Researcher: The target is a DEAD/DEAH box helicase from Actinomycetes, possibly just one domain: MVLAAADPANAYGAALPWPEPPEGAGHKPGRKAGSLVVLVDGDLTLYMERGGKTLLAWPTDPEDPSLRAAAEALANAARAGALGTVTVERTNGVSALTSPLGRALESAGFNATPRGLRLRA

The starting antibody Fv, numbered sequentially along each chain, is: VH: QVQLQESGPGLVKPSETLSLTCTVSGYSISIGTWLGWIRQPPGKGLEWIGSILVGGPTFYNPSLKTRVTISVDTSKNQFSLKLSSVTAADTAVYYCARLKQDFRNYYSLSWPTPDIWGQGTMVTVSS VL: QSALTQPPSASGSPGQSVTISCTGTSSDVGNLDYASWYQQHPGKAPKLMIYEVSKRPSGVPDRFSGSKSGNTASLTVSGLQAEDEADYYCSSEENGEPTVFGGGTKLTVL

The predicted pose of the binder on its target:
Amino acid sequence: MVLAAADPANAYGAALPWPEPPEGAGHKPGRKAGSLVVLVDGDLTLYMERGGKTLLAWPTDPEDPSLRAAAEALANAARAGALGTVTVERTNGVSALTSPLGRALESAGFNATPRGLRLRA
Amino acid sequence: QVQLQESGPGLVKPSETLSLTCTVSGYSISIGTWLGWIRQPPGKGLEWIGSILVGGPTFYNPSLKTRVTISVDTSKNQFSLKLSSVTAADTAVYYCARLKQDFRNYYSLSWPTPDIWGQGTMVTVSS
Amino acid sequence: QSALTQPPSASGSPGQSVTISCTGTSSDVGNLDYASWYQQHPGKAPKLMIYEVSKRPSGVPDRFSGSKSGNTASLTVSGLQAEDEADYYCSSEENGEPTVFGGGTKLTVL
Repeated sequence: MVLAAADPANAYGAALPWPEPPEGAGHKPGRKAGSLVVLVDGDLTLYMERGGKTLLAWPTDPEDPSLRAAAEALANAARAGALGTVTVERTNGVSALTSPLGRALESAGFNATPRGLRLRA
Repeated sequence: QVQLQESGPGLVKPSETLSLTCTVSGYSISIGTWLGWIRQPPGKGLEWIGSILVGGPTFYNPSLKTRVTISVDTSKNQFSLKLSSVTAADTAVYYCARLKQDFRNYYSLSWPTPDIWGQGTMVTVSS
Repeated sequence: QSALTQPPSASGSPGQSVTISCTGTSSDVGNLDYASWYQQHPGKAPKLMIYEVSKRPSGVPDRFSGSKSGNTASLTVSGLQAEDEADYYCSSEENGEPTVFGGGTKLTVL
């Protein structure tokens, strides 16, 4: 489920605290305008900064089913036109192209470019 | 101080495979390193061959994609170019390069840009 | 064929300024936010002179400057010197594809 970070249906940063950002990420989640969250079974799985380029991903194991589910949810939202063109450039402070999330995004239909993983609406 | 040096045969017969190695010194190739190959036919302009992100994907010039392979050997601190089925049109000076990718801002990355080049090596395709 | 168009030549006298243009085919295709410029003397490897439109690597004189307007990037060489005579190439991203080079501009110092 993809929600605005400030959406009342998102409990994180309101009724629930934000989880600690992954080590080395260099930014923190917040209920900021234009930021999104991806919830899998109610758990915060991805946080996307405004513009869709910089993400936090809490699952770090490339085999984690929640990572694949989150990538598919993001791809579905982009294909439905809800997000426009999405290019994921950075995940947890490093290039998305070398990250476990990047691999899951490719499997969900994102295409690699030198700047990151892209899906057009 | 980072240095790149191309090596390989300077003469390749038509239809064979051109094979070059770039040896990197003063820097260890690791996950997240961008590396690339560029060529220049005699008297002509520069042409990208391809680039590789170590631990990530490889990107090839579409006009060469069916014939080109770039690979990395981190244990030898080297990366390589193979170009199959060569013709006289593949005669060129071949450069290896390290590409730099910086953060442009909080939201985006720069495009990987060749900031360190090897000397270049001439490869002639001739019978 | 290059999606980045450069004039084939440019010239100027010592001490003058010369501007070399690099034009993409459209704002979406020729996104020049990442434009870079390379100087190449005969028989030598190219040297990065400008990246990210206007940034200079360490060791490049400030008389080399870059800018953009719309889908055109520009390299300006002020205080032109004899050693500036070289070929100049621009490059940038094109439709999210790998890096492409312009066709090159031969700069002659008169």

Modeller: Every structure and binding effect here is computed, not measured.

Researcher: Is predicted binding preserved, improved or reduced by swapping heavy-chain tyrosine 106 to glutamine and proline 112 to serine?

Modeller: Greatly reduced. In CDR-H3, Gln106 keeps the backbone hydrogen bond to target Arg90 but loses the tyrosine's packing against His27. Ser112 gives up the proline's contact with target Pro114. Either loss could matter.

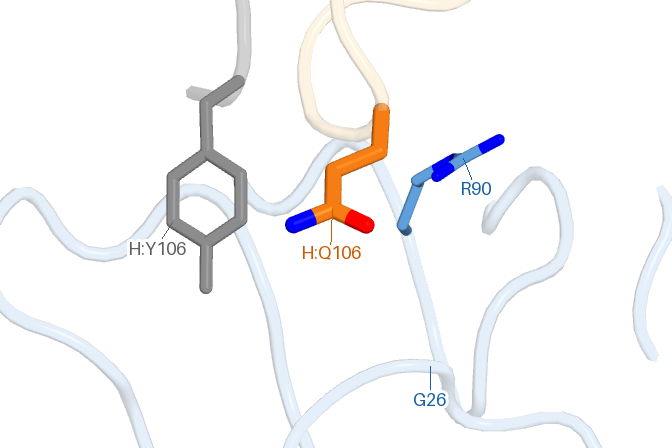
Heavy-chain tyrosine 106 to glutamine near target Gly26 and Arg90, old binder overlaid on the new pose, with the old side chain gray, the new orange and target residues blue. Dashes in these pictures mark polar contacts in a single prediction; some don't hold up in repeat predictions, and the text doesn't count them.

Researcher: With heavy-chain glycine 56 to asparagine and proline 57 to serine, would modelled binding strengthen?

Modeller: No, it would weaken sharply. Asn56 in CDR-H2 hydrogen-bonds to target Leu97's backbone, but Ser57 loses the proline's packing on Leu97 and Ala112. Heavy-chain Ile31, Trp34 and Leu53 also lose contacts with target Leu97 or Thr98, suggesting one polar bond cannot replace that nonpolar fit.

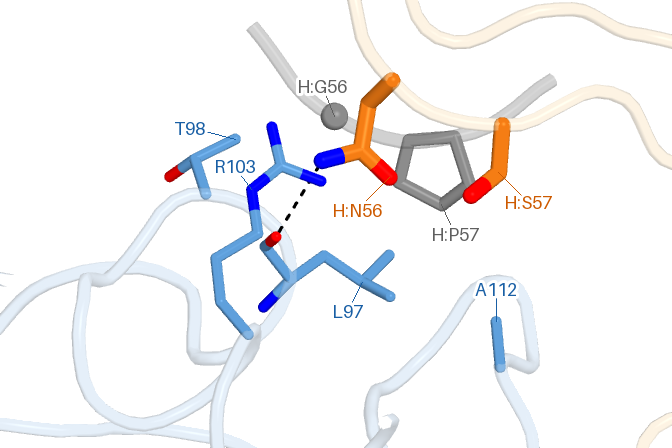
Heavy-chain glycine 56 to asparagine and proline 57 to serine, with target Leu97, Thr98 and Ala112.

Researcher: Do predictions favour complex formation after heavy-chain proline 57 to valine, tyrosine 106 to lysine, tyrosine 107 to serine and proline 112 to valine?

Modeller: They disfavour it. Both valines preserve the prolines' contacts, so the lost rings are likelier causes. Lys106 leaves target His27, while Ser107 loses the packing on target Glu49 and the backbone bond to Thr54.

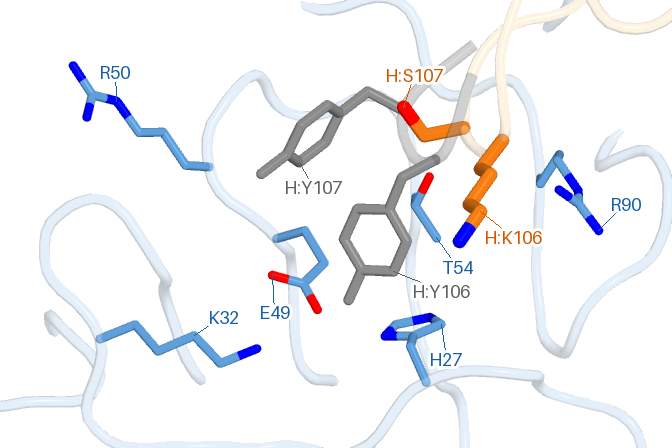
Heavy-chain tyrosine 106 to lysine and tyrosine 107 to serine, with target His27, Glu49, Thr54 and Arg90.

Researcher: How does predicted binding respond to heavy-chain glycine 32 to phenylalanine, glycine 55 to alanine and leucine 109 to isoleucine, plus light-chain glutamate 93 to alanine?

Modeller: It is reduced. Phe32 reaches target Val94, but neighbouring Ile31 loses target Thr98. Ile109 keeps target Glu89 while trading Arg90 for Arg115. Ala55 and Ala93 make little or no contact, and no single swap can be blamed.

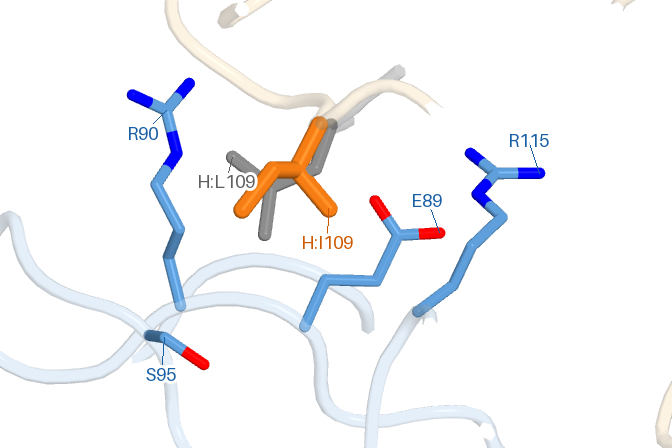
Heavy-chain leucine 109 to isoleucine, with target Glu89, Arg90 and Arg115.

Researcher: Would heavy-chain phenylalanine 59 to tyrosine and tyrosine 106 to tryptophan strengthen modelled binding?

Modeller: No, it would weaken greatly, with no reliable pose emerging. In the template, Phe59 lies against target Ala112, Thr113 and Pro114, and Tyr106 against His27. An added hydroxyl or larger ring may not fit, but that is conjecture.

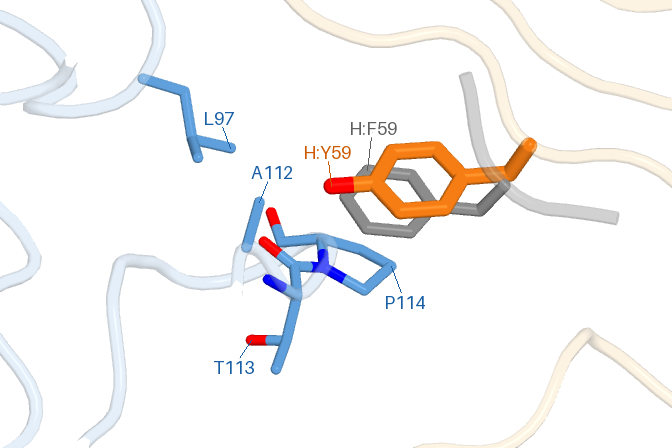
Heavy-chain phenylalanine 59 to tyrosine, with target Leu97, Ala112, Thr113 and Pro114.

Researcher: Is the predicted complex favoured or disfavoured by heavy-chain glycine 56 to threonine and phenylalanine 103 to tryptophan?

Modeller: Strongly disfavoured. Trp103 still rests on target Arg90. Thr56 packs against target Leu97 and Thr98, which glycine only grazes, but heavy-chain Trp34 and Pro57 lose Leu97. As with asparagine, a side chain at 56 may displace its neighbours.

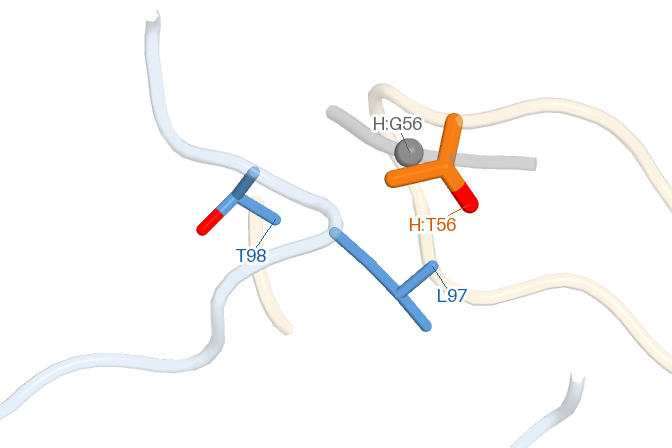
Heavy-chain glycine 56 to threonine, with target Leu97 and Thr98.

Researcher: What happens to predicted binding with heavy-chain proline 57 to glycine, tyrosine 107 to arginine and leucine 109 to glycine, plus light-chain asparagine 31 to arginine?

Modeller: It is roughly preserved, and the template stays. The three heavy-chain positions largely lose their contacts, and Arg31 adds none. Possibly compensating, heavy-chain Phe59 reaches target Leu97, while Phe103 gains target Val94 and a backbone bond to Arg90.

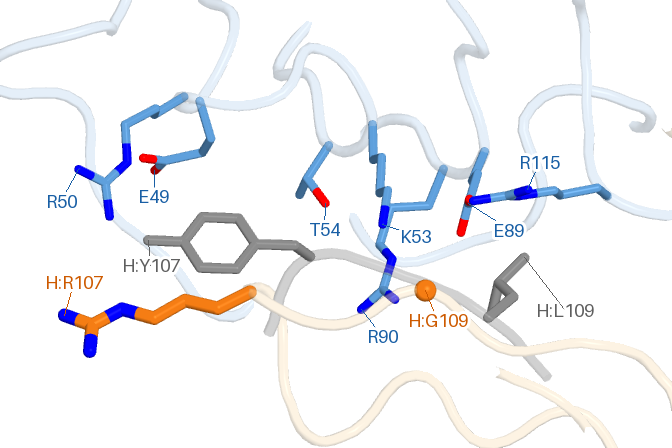
Heavy-chain leucine 109 to glycine and tyrosine 107 to arginine, with target Glu49, Glu89 and Arg90.

Researcher: If the binder carried heavy-chain phenylalanine 103 to glycine and proline 112 to phenylalanine, would modelled binding strengthen?

Modeller: No, it would fall steeply. Gly103 has no ring to lay against target Arg90, and Phe112 loses target Pro114. Heavy-chain Tyr107 also leaves target Glu49, suggesting a wider disturbance of CDR-H3.

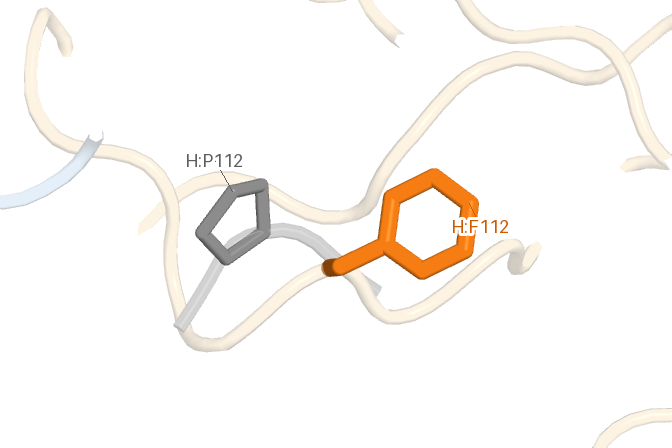
Heavy-chain proline 112 to phenylalanine, old binder overlaid on the new pose, with no target residue near enough to draw.

Researcher: Do predictions favour the complex after heavy-chain phenylalanine 59 to leucine and leucine 109 to histidine?

Modeller: They strongly disfavour it, and the pose is too uncertain to read. The swaps alter residues that pack against target Ala112 to Pro114, and Glu89 and Arg90. Both rounds replacing Phe59 lack a dependable pose, hinting that its ring matters, though neither isolates it.

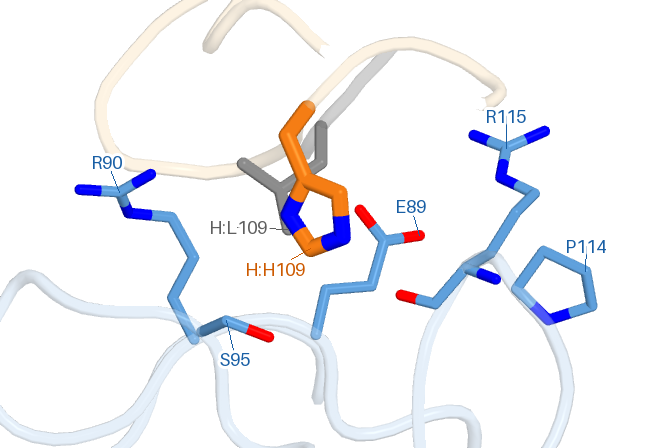
Heavy-chain leucine 109 to histidine, with target Glu89, Arg90 and Arg115.

Researcher: Is predicted binding preserved, improved or reduced by heavy-chain glycine 32 to aspartate and asparagine 105 to aspartate?

Modeller: Essentially preserved, so the template is unchanged. Asp32 in CDR-H1 adds packing and a hydrogen bond to target Thr98, while Asp105 only brushes target Arg90. The cost of taking charged groups out of water may offset the gain.

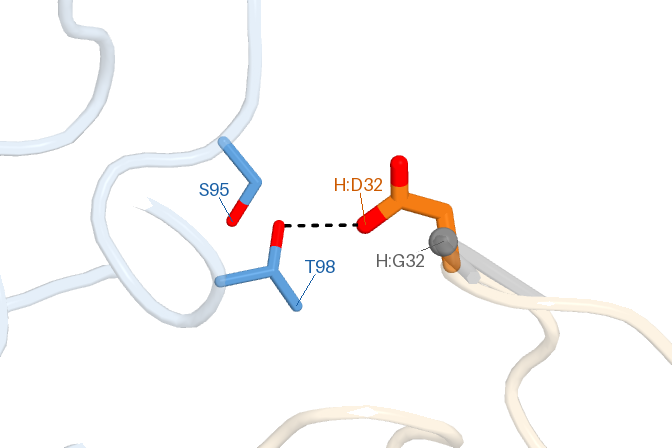
Heavy-chain glycine 32 to aspartate, with target Ser95 and Thr98.

Researcher: Would modelled binding strengthen with heavy-chain phenylalanine 103, tyrosine 107 and leucine 109 each to glycine, plus light-chain glycine 96 to aspartate?

Modeller: No, it would weaken. Asp96 forms salt bridges with target Arg118 and Arg120, but the glycines surrender packing on target Arg90, Glu49 and Glu89. Three more glycines probably also make CDR-H3 harder to hold in shape.

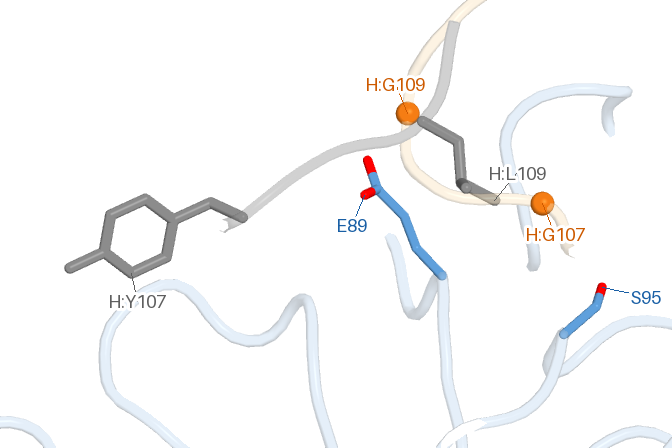
Heavy-chain tyrosine 107 and leucine 109 to glycine, old binder overlaid on the new pose, with target Glu89 and Ser95.

Researcher: Is the predicted complex favoured or disfavoured by heavy-chain glycine 32 to asparagine, asparagine 105 to aspartate, tyrosine 107 to leucine and leucine 109 to glycine?

Modeller: Favoured, and all four swaps enter the template. Asn32 hydrogen-bonds to target Thr98 without bringing a charge, and Asp105 makes a backbone bond to target Arg90. Leu107 keeps the packing on target Glu49, while Gly109 sheds the leucine's contacts, perhaps letting the loop resettle. Heavy-chain Arg104 also escapes the like charge of target Arg115, though that happens in losing rounds too. The credit belongs to the combination.

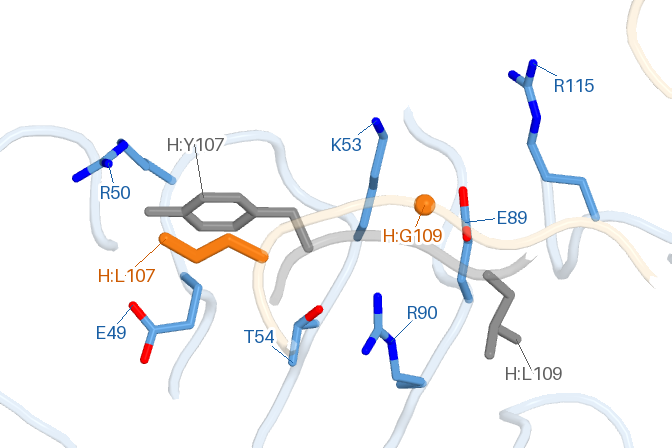
Heavy-chain tyrosine 107 to leucine and leucine 109 to glycine, with target Glu49, Glu89 and Arg90.

Researcher: On that template, how does predicted binding respond to heavy-chain aspartate 102 to asparagine and light-chain proline 98 to isoleucine?

Modeller: It improves, and both are kept. Neither position steadily contacts the target before or after, so the effect looks indirect. Light-chain Glu97 gains a salt bridge with target Arg118, perhaps because replacing the adjacent proline frees CDR-L3. Heavy-chain Tyr106 regains its backbone bond to target Arg90 as Phe103 loses its own, and Pro112 leaves target Pro114.

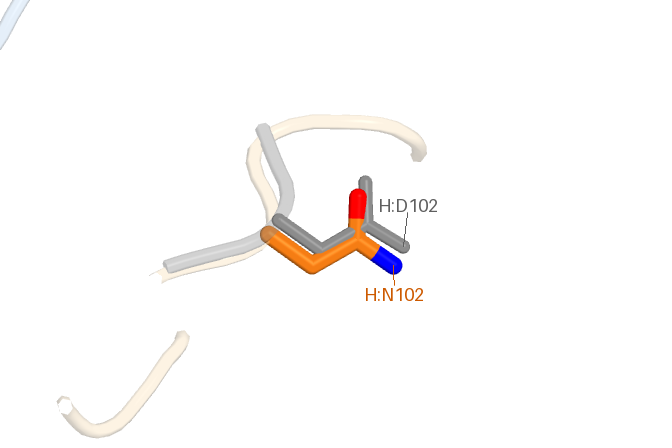
Heavy-chain aspartate 102 to asparagine, with no target residue near enough to draw.

Researcher: Would heavy-chain glycine 109 to serine and light-chain asparagine 31 to glycine strengthen modelled binding?

Modeller: Yes, and both join the template. Ser109 hydrogen-bonds to target Glu89, and a small hydroxyl suits that carboxylate. Heavy-chain Ser110 switches its backbone bond from target Glu89 to Arg115. Light-chain position 31 stays out of contact, though it may contribute indirectly.

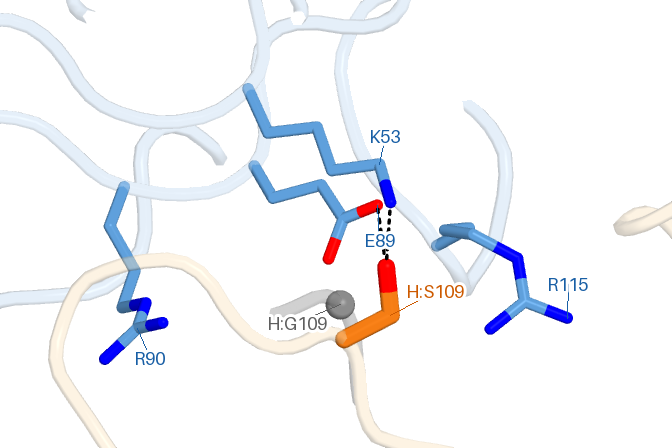
Heavy-chain glycine 109 to serine, with target Lys53, Glu89, Arg90 and Arg115.

Researcher: Which design comes out best?

Modeller: This last one, predicted to bind far better than the start, with a confidently modelled interface. It carries heavy-chain Asn32, Asn102, Asp105, Leu107 and Ser109, and light-chain Gly31 and Ile98: VH: QVQLQESGPGLVKPSETLSLTCTVSGYSISINTWLGWIRQPPGKGLEWIGSILVGGPTFYNPSLKTRVTISVDTSKNQFSLKLSSVTAADTAVYYCARLKQNFRDYLSSSWPTPDIWGQGTMVTVSS VL: QSALTQPPSASGSPGQSVTISCTGTSSDVGGLDYASWYQQHPGKAPKLMIYEVSKRPSGVPDRFSGSKSGNTASLTVSGLQAEDEADYYCSSEENGEITVFGGGTKLTVL

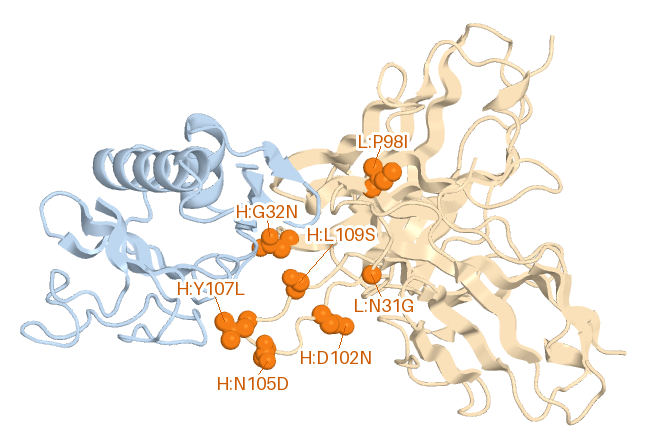
The final complex, target pale blue and binder pale orange, with side chains that differ from the start as orange spheres.

Researcher: So what does this target want?

Modeller: The predictions favour nonpolar cover over target Leu97, Thr98 and Ala112 to Pro114, from heavy-chain Ile31, Trp34, Leu53, Phe59 and Trp111. They favour heavy-chain Phe103 against target Arg90, Tyr106 against His27, and leucine at 107 against Glu49. Small neutral polar residues suit heavy-chain 32 and 109, bonding to target Thr98 and Glu89. Light-chain Glu93 and Glu97 supply acidic partners for target Arg115 and Arg118.

They disfavour adding a side chain at heavy-chain 56, replacing Phe59, Phe103, Tyr106 or Pro112, and gaining polar bonds at the expense of packing. Every round combines swaps, so each single-position preference remains an inference.